Residue swaps in a small binder for a bacterial dehydrogenase domain

The target is the D-isomer specific 2-hydroxyacid dehydrogenase catalytic domain-containing protein, from bacteria.

Target sequence: MAQIVLSLVPLSGEIVKLLIRQTPDVPDFEVIAGYEMSVDEIKINLSRADIVLGDYTFKHKITADIVAEAKSLKFIQQPSVGYQHIDVEACTARRIKVANTAGANAVSVAEHAIAWGLCLIKNMFYVHTSTRSGADLQRRSRCSAGNP

Starting binder sequence: MSRYEEVHRRLAKAKTPDTFAEVMVGAYRDDIRELQELAKSASGEDREEIEREINELRDNIPIVYILAELMKRQLQ

Predicted starting complex, target first:
Amino acid sequence: MAQIVLSLVPLSGEIVKLLIRQTPDVPDFEVIAGYEMSVDEIKINLSRADIVLGDYTFKHKITADIVAEAKSLKFIQQPSVGYQHIDVEACTARRIKVANTAGANAVSVAEHAIAWGLCLIKNMFYVHTSTRSGADLQRRSRCSAGNP
Amino acid sequence: MSRYEEVHRRLAKAKTPDTFAEVMVGAYRDDIRELQELAKSASGEDREEIEREINELRDNIPIVYILAELMKRQLQ
Repeated sequence: MAQIVLSLVPLSGEIVKLLIRQTPDVPDFEVIAGYEMSVDEIKINLSRADIVLGDYTFKHKITADIVAEAKSLKFIQQPSVGYQHIDVEACTARRIKVANTAGANAVSVAEHAIAWGLCLIKNMFYVHTSTRSGADLQRRSRCSAGNP
Repeated sequence: MSRYEEVHRRLAKAKTPDTFAEVMVGAYRDDIRELQELAKSASGEDREEIEREINELRDNIPIVYILAELMKRQLQ
């Protein structure tokens, strides 16, 4: 049975699927593109999701009331170091694992492919921001393969 | 709306590898252009740092095209 990925990043479902498939031997999956969904639509689709790809822009928060709608969710992959927009205590109470950037899991190979695409996206904005703020930002994690 | 938000909205609507690459490369080129303008009024070590950032952005553009080509092969 194909796994269902609810994607909250600002990419189309078609592009997310192609990024994941850059890694060989990925199990069958389907992508639901949720970035432009309302909170209510996200709740509906979360009830069917096996995996969530979290939002690195932090627009879509994963609060306790959203987590309560999960029925099959086993894993949230957050493609950023920070995950303050996710209620981790609510996830833990429901045995949902939350990983930020580096971790062995069922989708860790797909995580590396998505990390490369997201790294390219974040680099074009991260560099721009760092030149404006002075020296402190030039050494913040520039993306490399496996660590966006 | 910021340019950051605008690029992400375009990315959310990009359904093909070619459209994805166009949005990405366009954003890289805009960033390079802004840094080139900053470099005109910078000197010494500040200018050298700006030039290094420009080179890093330039190095990513071919990688975007490679990724787009790999994605296109998945469609066949």

Every structure and every outcome below is computed: effects on binding are judged from predicted models of the complex, not from measurements.

The first candidate makes two neighboring swaps in the binder's helix 1, p.Leu11Ile/p.Ala12Glu. One keeps a greasy side chain and the other brings in a negative charge. Can this stretch of helix take both?

Result: the pair is predicted to impair binding by a large margin, so the starting design remains the best design so far. There, the binder's Leu11 packs against the target's Leu11 and Ile121, while Ala12 rests on the target's Pro10 and shares a backbone-to-backbone hydrogen bond with it. With both swaps, the model finds no placement it can trust. A charged Glu may sit poorly against Pro10, but the two swaps are not separated here.

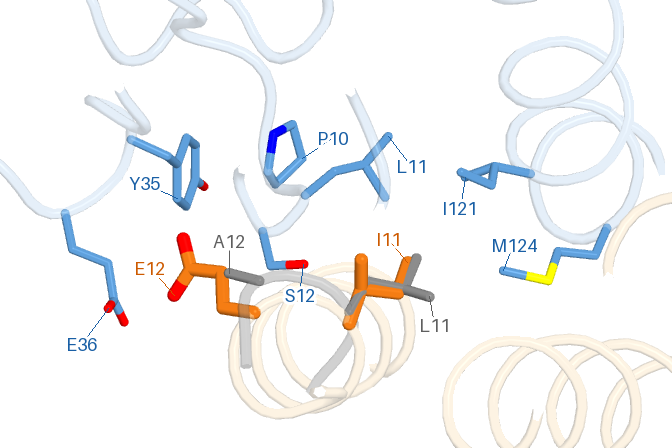
The p.Leu11Ile/p.Ala12Glu swaps, with old side chains in gray, new ones in orange and target residues including Pro10, Leu11 and Ile121 in blue. Only one of the repeated predictions is pictured each time, with dashes for its possible hydrogen bonds; a bond that most other predictions lack is treated as absent in the text.

The next candidate changes four places at once: p.Tyr4Glu/p.Glu6Arg/p.Ala12Thr in helix 1 and p.Pro62Asp in helix 3. What happens when position 12 becomes a small polar residue and the other three become charged?

Result: this candidate is predicted to improve binding, and all four swaps are carried forward. Thr12 still packs on the target's Pro10, gives up the backbone hydrogen bond there, and gains contact with Tyr35 and Glu36, including a hydrogen bond to Glu36. Glu4 stays against the target's Phe125, as Tyr4 did. Positions 6 and 62 have no steady contact before or after. The polar Thr probably suits Glu36, though no single swap can claim the gain.

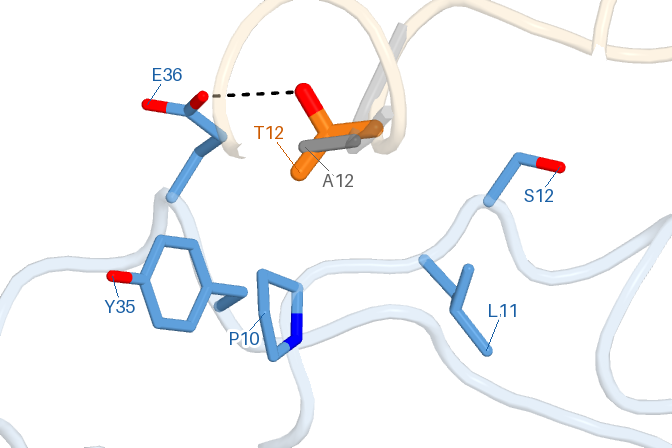
The p.Ala12Thr swap beside the target's Pro10, Tyr35 and Glu36.

Now two swaps land far apart: p.Met24Val in helix 2 and p.Gln74Leu near the end of helix 3. Does a shorter greasy residue at one site, with a greasy one replacing a polar one at the other, help or hurt?

Result: p.Met24Val/p.Gln74Leu comes out far behind in the prediction, and neither swap is kept. In the best design so far, Met24 packs on the target's Leu120, Ile121 and Met124, and Gln74 lies against Arg21. The altered binder has no reliable modelled position, so its new contacts cannot be read. Less greasy surface at position 24 may contribute, but the pair leaves the cause open.

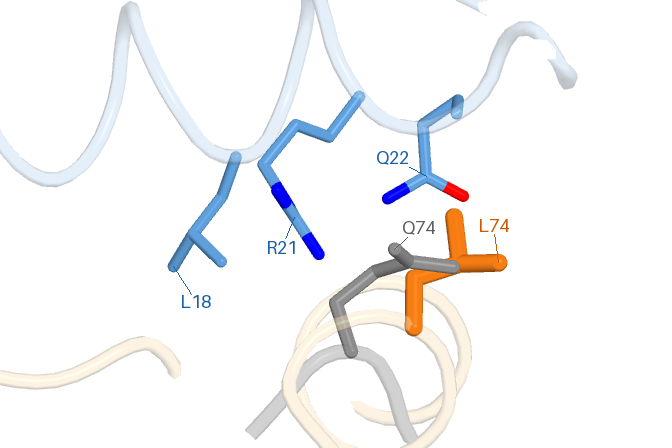
The p.Gln74Leu swap laid onto the earlier pose, near the target's Leu18, Arg21 and Gln22.

The following candidate is a lone swap in helix 3, p.Leu70Gln. Would a polar side chain serve better than a greasy one here?

Result: binding is predicted to improve, and Gln70 joins the best design so far. The contacts say little about why: both Leu70 and Gln70 make only a slight touch on the target's Gln22. A polar residue may simply be more at ease beside another polar one.

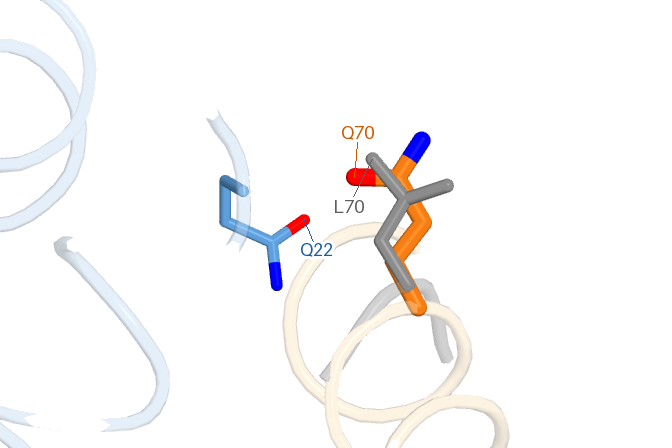
The p.Leu70Gln swap beside the target's Gln22.

Two more helix 3 positions change together in p.Leu57Tyr/p.Ile63Gln. One gains an aromatic ring and the other trades grease for polarity. Is that a good exchange?

Result: the candidate comes out ahead in the prediction, and both swaps are carried forward. Leu57 has only a faint contact with the target's Asn123 and Arg142, whereas Tyr57 packs on His128. Gln63 keeps Ile63's contact with Leu120 and adds Trp116. Elsewhere, the binder's Phe20 reaches the target's Ile121, Leu67 reaches Trp116, and Glu34 forms a salt bridge with Arg132. The larger ring at 57 probably helps it reach His128, but the gain belongs to the pair.

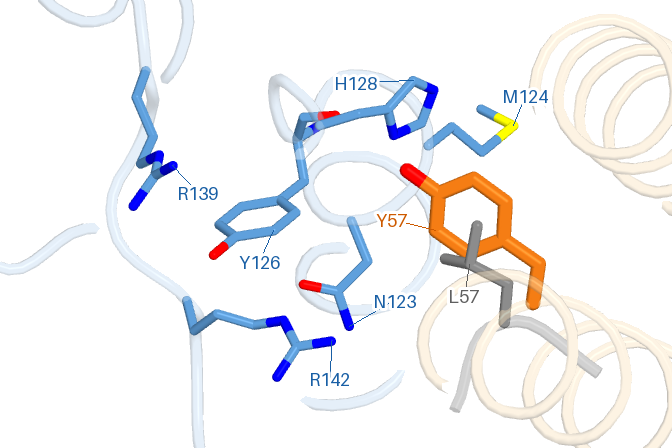
The p.Leu57Tyr swap, with the target's Asn123, His128 and Arg142 among the residues drawn.

What if two side chains on helices 1 and 2 are cut down to small greasy ones, as in p.His8Val/p.Met24Ala?

Result: this is predicted to diminish binding greatly, and the best design so far is unchanged. His8 packs on the target's Pro10, Tyr56 and Phe125 and hydrogen-bonds to Tyr56, while Met24 covers Leu120, Ile121 and Met124. Once both are swapped, the prediction no longer places the binder with confidence. Valine's side chain cannot make a hydrogen bond, and alanine offers little surface, so either loss could matter.

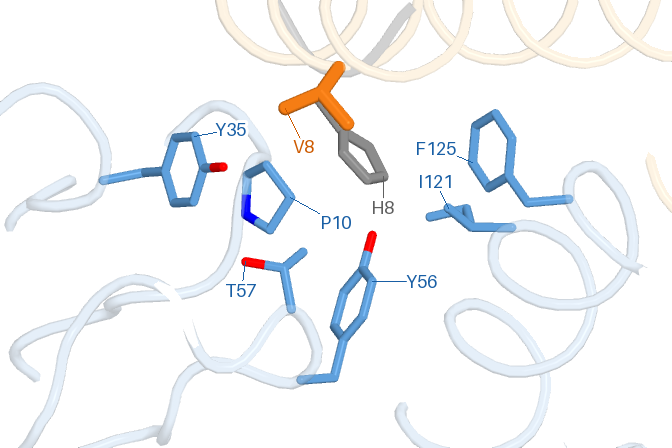
The p.His8Val swap laid onto the earlier pose, near the target's Pro10, Tyr56 and Phe125.

A broader candidate combines p.Ala14Asp/p.Leu35Phe/p.Met71Asn/p.Leu75Val, running from the loop after helix 1 to the end of helix 3. Can the binder absorb all four?

Result: binding is predicted to be strongly impaired, and none of the four is kept. Met71 normally packs on the target's Ile15, Leu18 and Leu19, with Leu75 also on Leu18. Ala14 offers a backbone hydrogen bond to Ser12, and Leu35 just grazes His128. The new version yields no dependable pose. Polar Asn71 is probably a poor match for those greasy neighbors, but four simultaneous swaps hide each one's share.

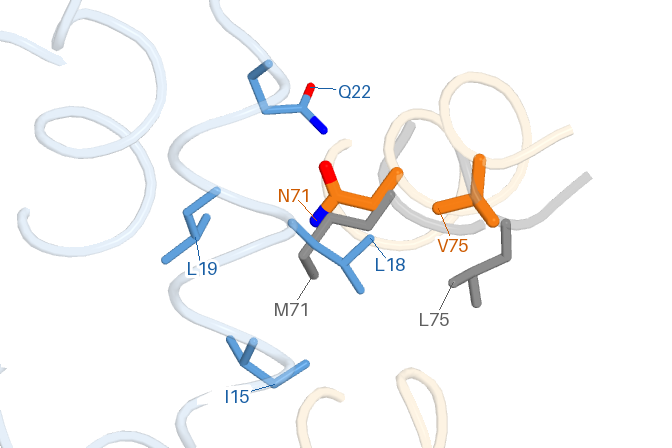
The p.Met71Asn/p.Leu75Val swaps laid onto the earlier pose, near the target's Ile15, Leu18 and Leu19.

Next, two leucines become phenylalanines, p.Leu11Phe in helix 1 and p.Leu75Phe in helix 3. Does more greasy bulk mean more grip?

Result: no, the candidate falls far behind in the prediction, and both leucines stay. In the best design so far, Leu11 packs on the target's Leu11 and Ile121 and shares a backbone-to-backbone hydrogen bond with Ser12, while Leu75 packs on Leu18. The model cannot settle the Phe version on the target. The rings may be too large for these places, though which one does the harm is unresolved.

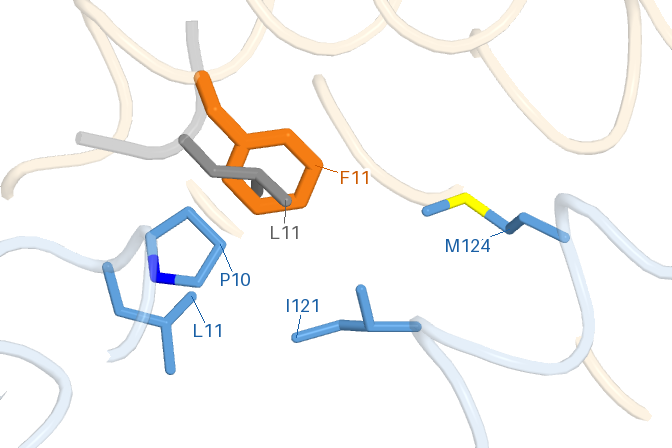
The p.Leu11Phe swap laid onto the earlier pose, near the target's Pro10, Leu11, Ile121 and Met124.

One swap in the loop between helices 1 and 2, p.Lys15Ile, exchanges a positive charge for a greasy side chain. How much can a single loop residue matter?

Result: p.Lys15Ile is predicted to impair binding severely, and Lys15 remains. The lysine lies against the target's Glu14, which carries the opposite charge. With Ile15, confidence in the binder's placement is lost. Because this swap is alone, the drop can be tied to it, and the missing positive charge is a likely reason.

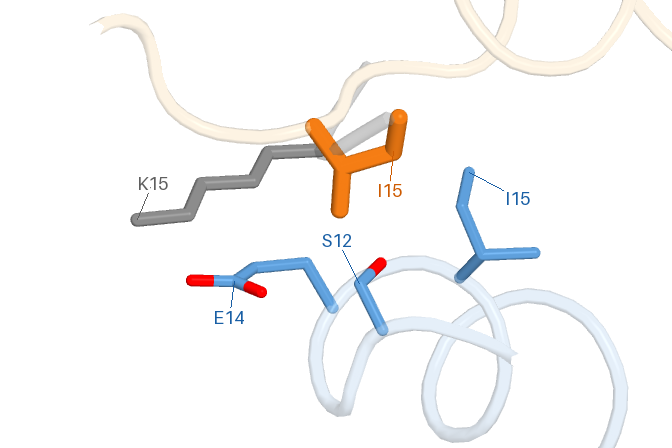
The p.Lys15Ile swap laid onto the earlier pose, near the target's Ser12, Glu14 and Ile15.

Another candidate pairs p.Leu11Met in helix 1 with p.Glu56Trp in helix 3. Will a more flexible greasy residue and a large aromatic one hold the binder in place?

Result: the pair comes out far behind in the prediction, so it is set aside. Met11 still packs on the target's Leu11 and Ile121, but the backbone hydrogen bond with Ser12 goes. Trp56 touches Asn123, Tyr126 and Arg142, yet Glu56's salt bridge with Arg142 is lost. The whole pose moves, also costing His8's hydrogen bond to Tyr56 and Glu34's salt bridge with Arg132. Uncharged Trp cannot replace Glu's charge pairing, a plausible part of the problem.

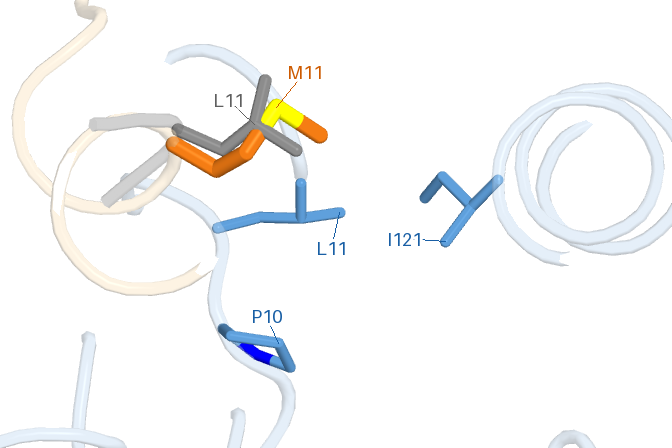
The p.Leu11Met swap beside the target's Pro10, Leu11 and Ile121.

In helix 1, p.Arg9Leu removes a positive charge. Does the binder miss it?

Result: binding is predicted to stay about the same, and the best design so far keeps Arg9. Both Arg9 and Leu9 only brush the target's Glu36. In the new model, the binder's Lys13 forms a salt bridge with Glu36, while Phe20 loses its contact with the target's Leu11. Lys13 may make up for the charge that is removed.

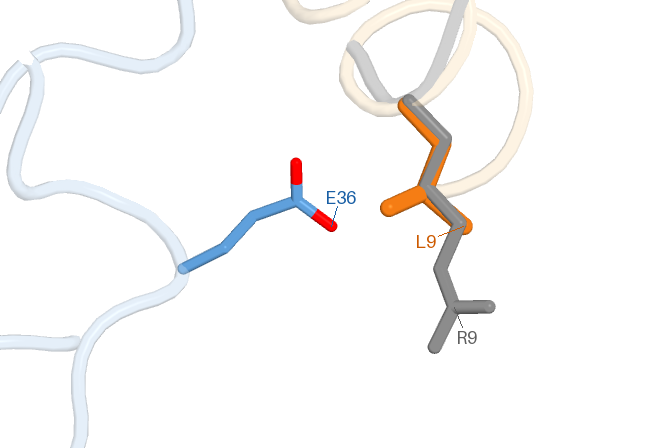
The p.Arg9Leu swap beside the target's Glu36.

Isoleucine returns to position 11, this time with a helix 3 partner: p.Leu11Ile/p.Asp46Gly. Does the new company change the picture?

Result: this version is predicted to diminish binding by a wide margin, and it is not adopted. Ile11 keeps its packing on the target's Ile121 but loses both the target's Leu11 and the backbone hydrogen bond with Ser12. Position 46 has no steady contact either way. New contacts from Val7 to the target's Met124 and from Ile50 to Thr131 do not rescue the result. Ile's different shape may fit less well here, though Gly46 cannot be ruled out as a contributor.

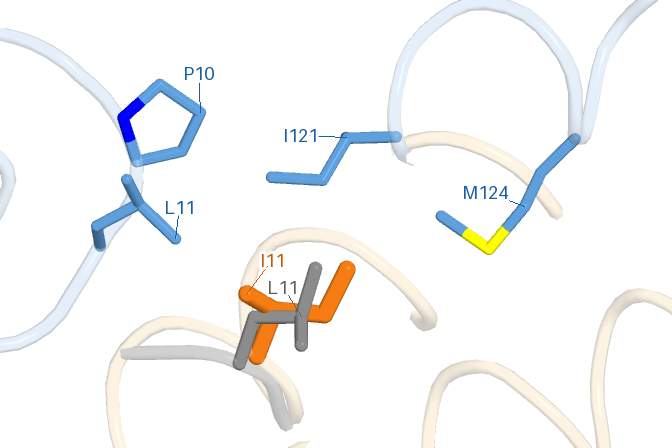
The p.Leu11Ile swap near the target's Pro10, Leu11, Ile121 and Met124.

Four swaps come together in p.Glu4Phe/p.Ala14Ile/p.Lys15His/p.Tyr28Asp, spanning helix 1, the loop and helix 2. Is there room for such a change in character?

Result: the candidate is predicted to impair binding heavily, and all four are dropped. Before the change, Glu4 packs on the target's Phe125, Ala14's backbone hydrogen-bonds to Ser12, and Lys15 lies on Glu14. Tyr28 packs on Met124, and its side chain hydrogen-bonds to the backbone of Leu120. Afterwards, no modelled placement can be relied on. Replacing Tyr28 with a charged Asp beside greasy Met124 may hurt, but the blame cannot be divided.

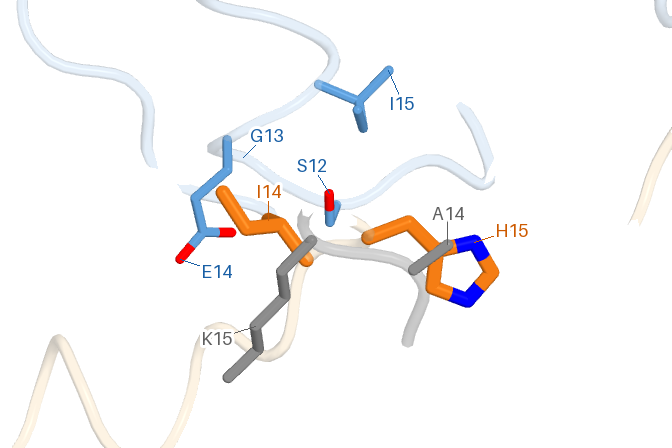
The p.Ala14Ile/p.Lys15His swaps laid onto the earlier pose, near the target's Ser12, Gly13, Glu14 and Ile15.

A single swap in helix 3, p.Val64Lys, puts a long, charged side chain where a small greasy one was. Does it matter at a site with so little contact?

Result: it matters a great deal, since binding is predicted to be strongly impaired, and Val64 stays. The valine makes just a light contact with the target's Leu120, but with Lys64 the model loses its confident pose. A positive charge near a greasy leucine is a likely cause.

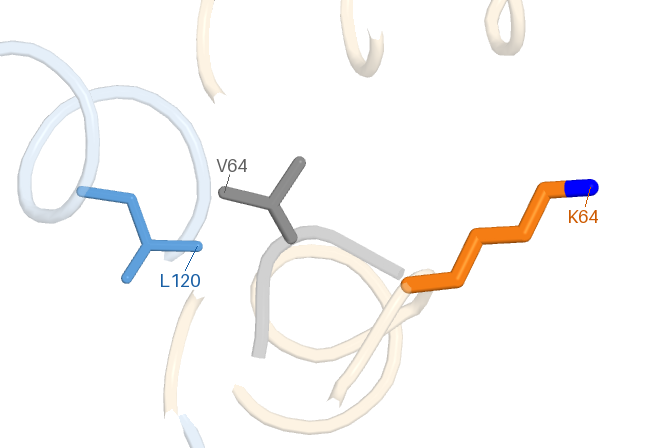
The p.Val64Lys swap laid onto the earlier pose, near the target's Leu120.

What about p.Met24Val again, now joined by p.Tyr57His in helix 3?

Result: the candidate comes out level with the best design so far, which is kept. Val24 holds on to the target's Met124 but gives up Leu120 and Ile121. His57 loses the packing on His128 and only skims Asn123. Glu34's salt bridge with Arg132 and Gln63's contact with Trp116 also disappear, while Tyr28 gains Asn123. The contacts do not explain why so many losses cost so little.

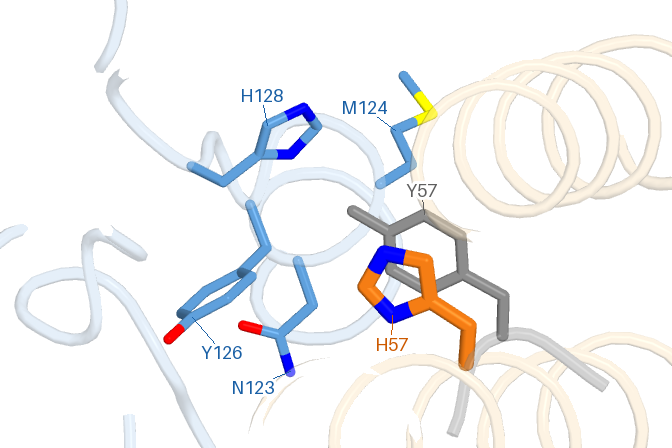
The p.Tyr57His swap, with the target's Asn123, Met124, Tyr126 and His128 drawn.

Finally for position 74, p.Gln74Leu is tried alone at the end of helix 3. Is the polar side chain needed?

Result: the prediction shows essentially no change, and Gln74 is retained. Leu74 still packs on the target's Leu18 and Arg21, but loses the hydrogen bond that Gln74's side chain makes to Arg21's backbone. Glu34's salt bridge with Arg132 goes too. Retained packing may offset these losses.

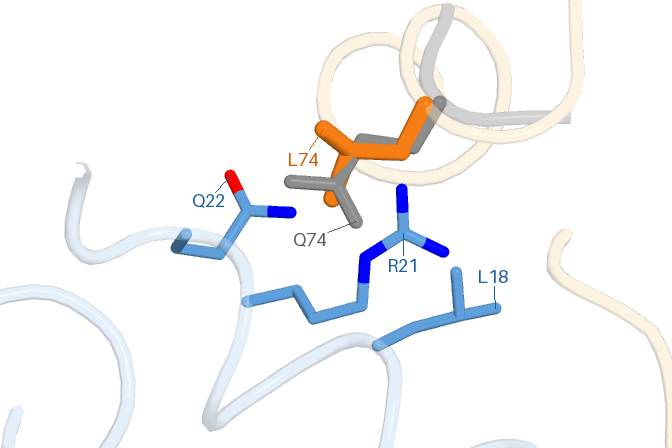
The p.Gln74Leu swap beside the target's Leu18, Arg21 and Gln22.

The overall best design carries p.Tyr4Glu/p.Glu6Arg/p.Ala12Thr/p.Leu57Tyr/p.Pro62Asp/p.Ile63Gln/p.Leu70Gln, and is predicted to bind far better than the start.

Overall best sequence: MSREERVHRRLTKAKTPDTFAEVMVGAYRDDIRELQELAKSASGEDREEIEREINEYRDNIDQVYILAEQMKRQLQ

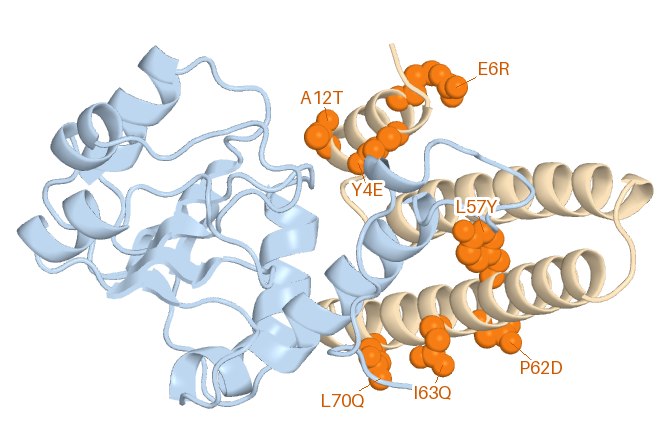
The whole complex, with the target in pale blue, the binder in pale orange and the side chains that differ from the start as orange spheres.

What does this target want from a binder? The predictions favor leucine at position 11, against the target's Leu11 and Ile121: Ile, Phe and Met all fall far behind, though always with a partner swap. They favor a positive lysine at 15, near Glu14, and a small greasy residue at 64, where a charge alone is costly. Greasy residues at 67, 71 and 75 suit the patch around Leu18 and Leu19, and Thr12 and Gln63 belong to groups that improve the prediction. Gln70 does so alone.

His8, Tyr28 and Glu56 make contacts that look worth keeping, but they are only tested alongside other swaps. Positions 9 and 74 tolerate leucine, and Val24 with His57 is also accepted, so lost contacts do not always mean a weaker prediction. The predictions advise against disturbing Leu11, removing Lys15's charge or placing a charge at 64.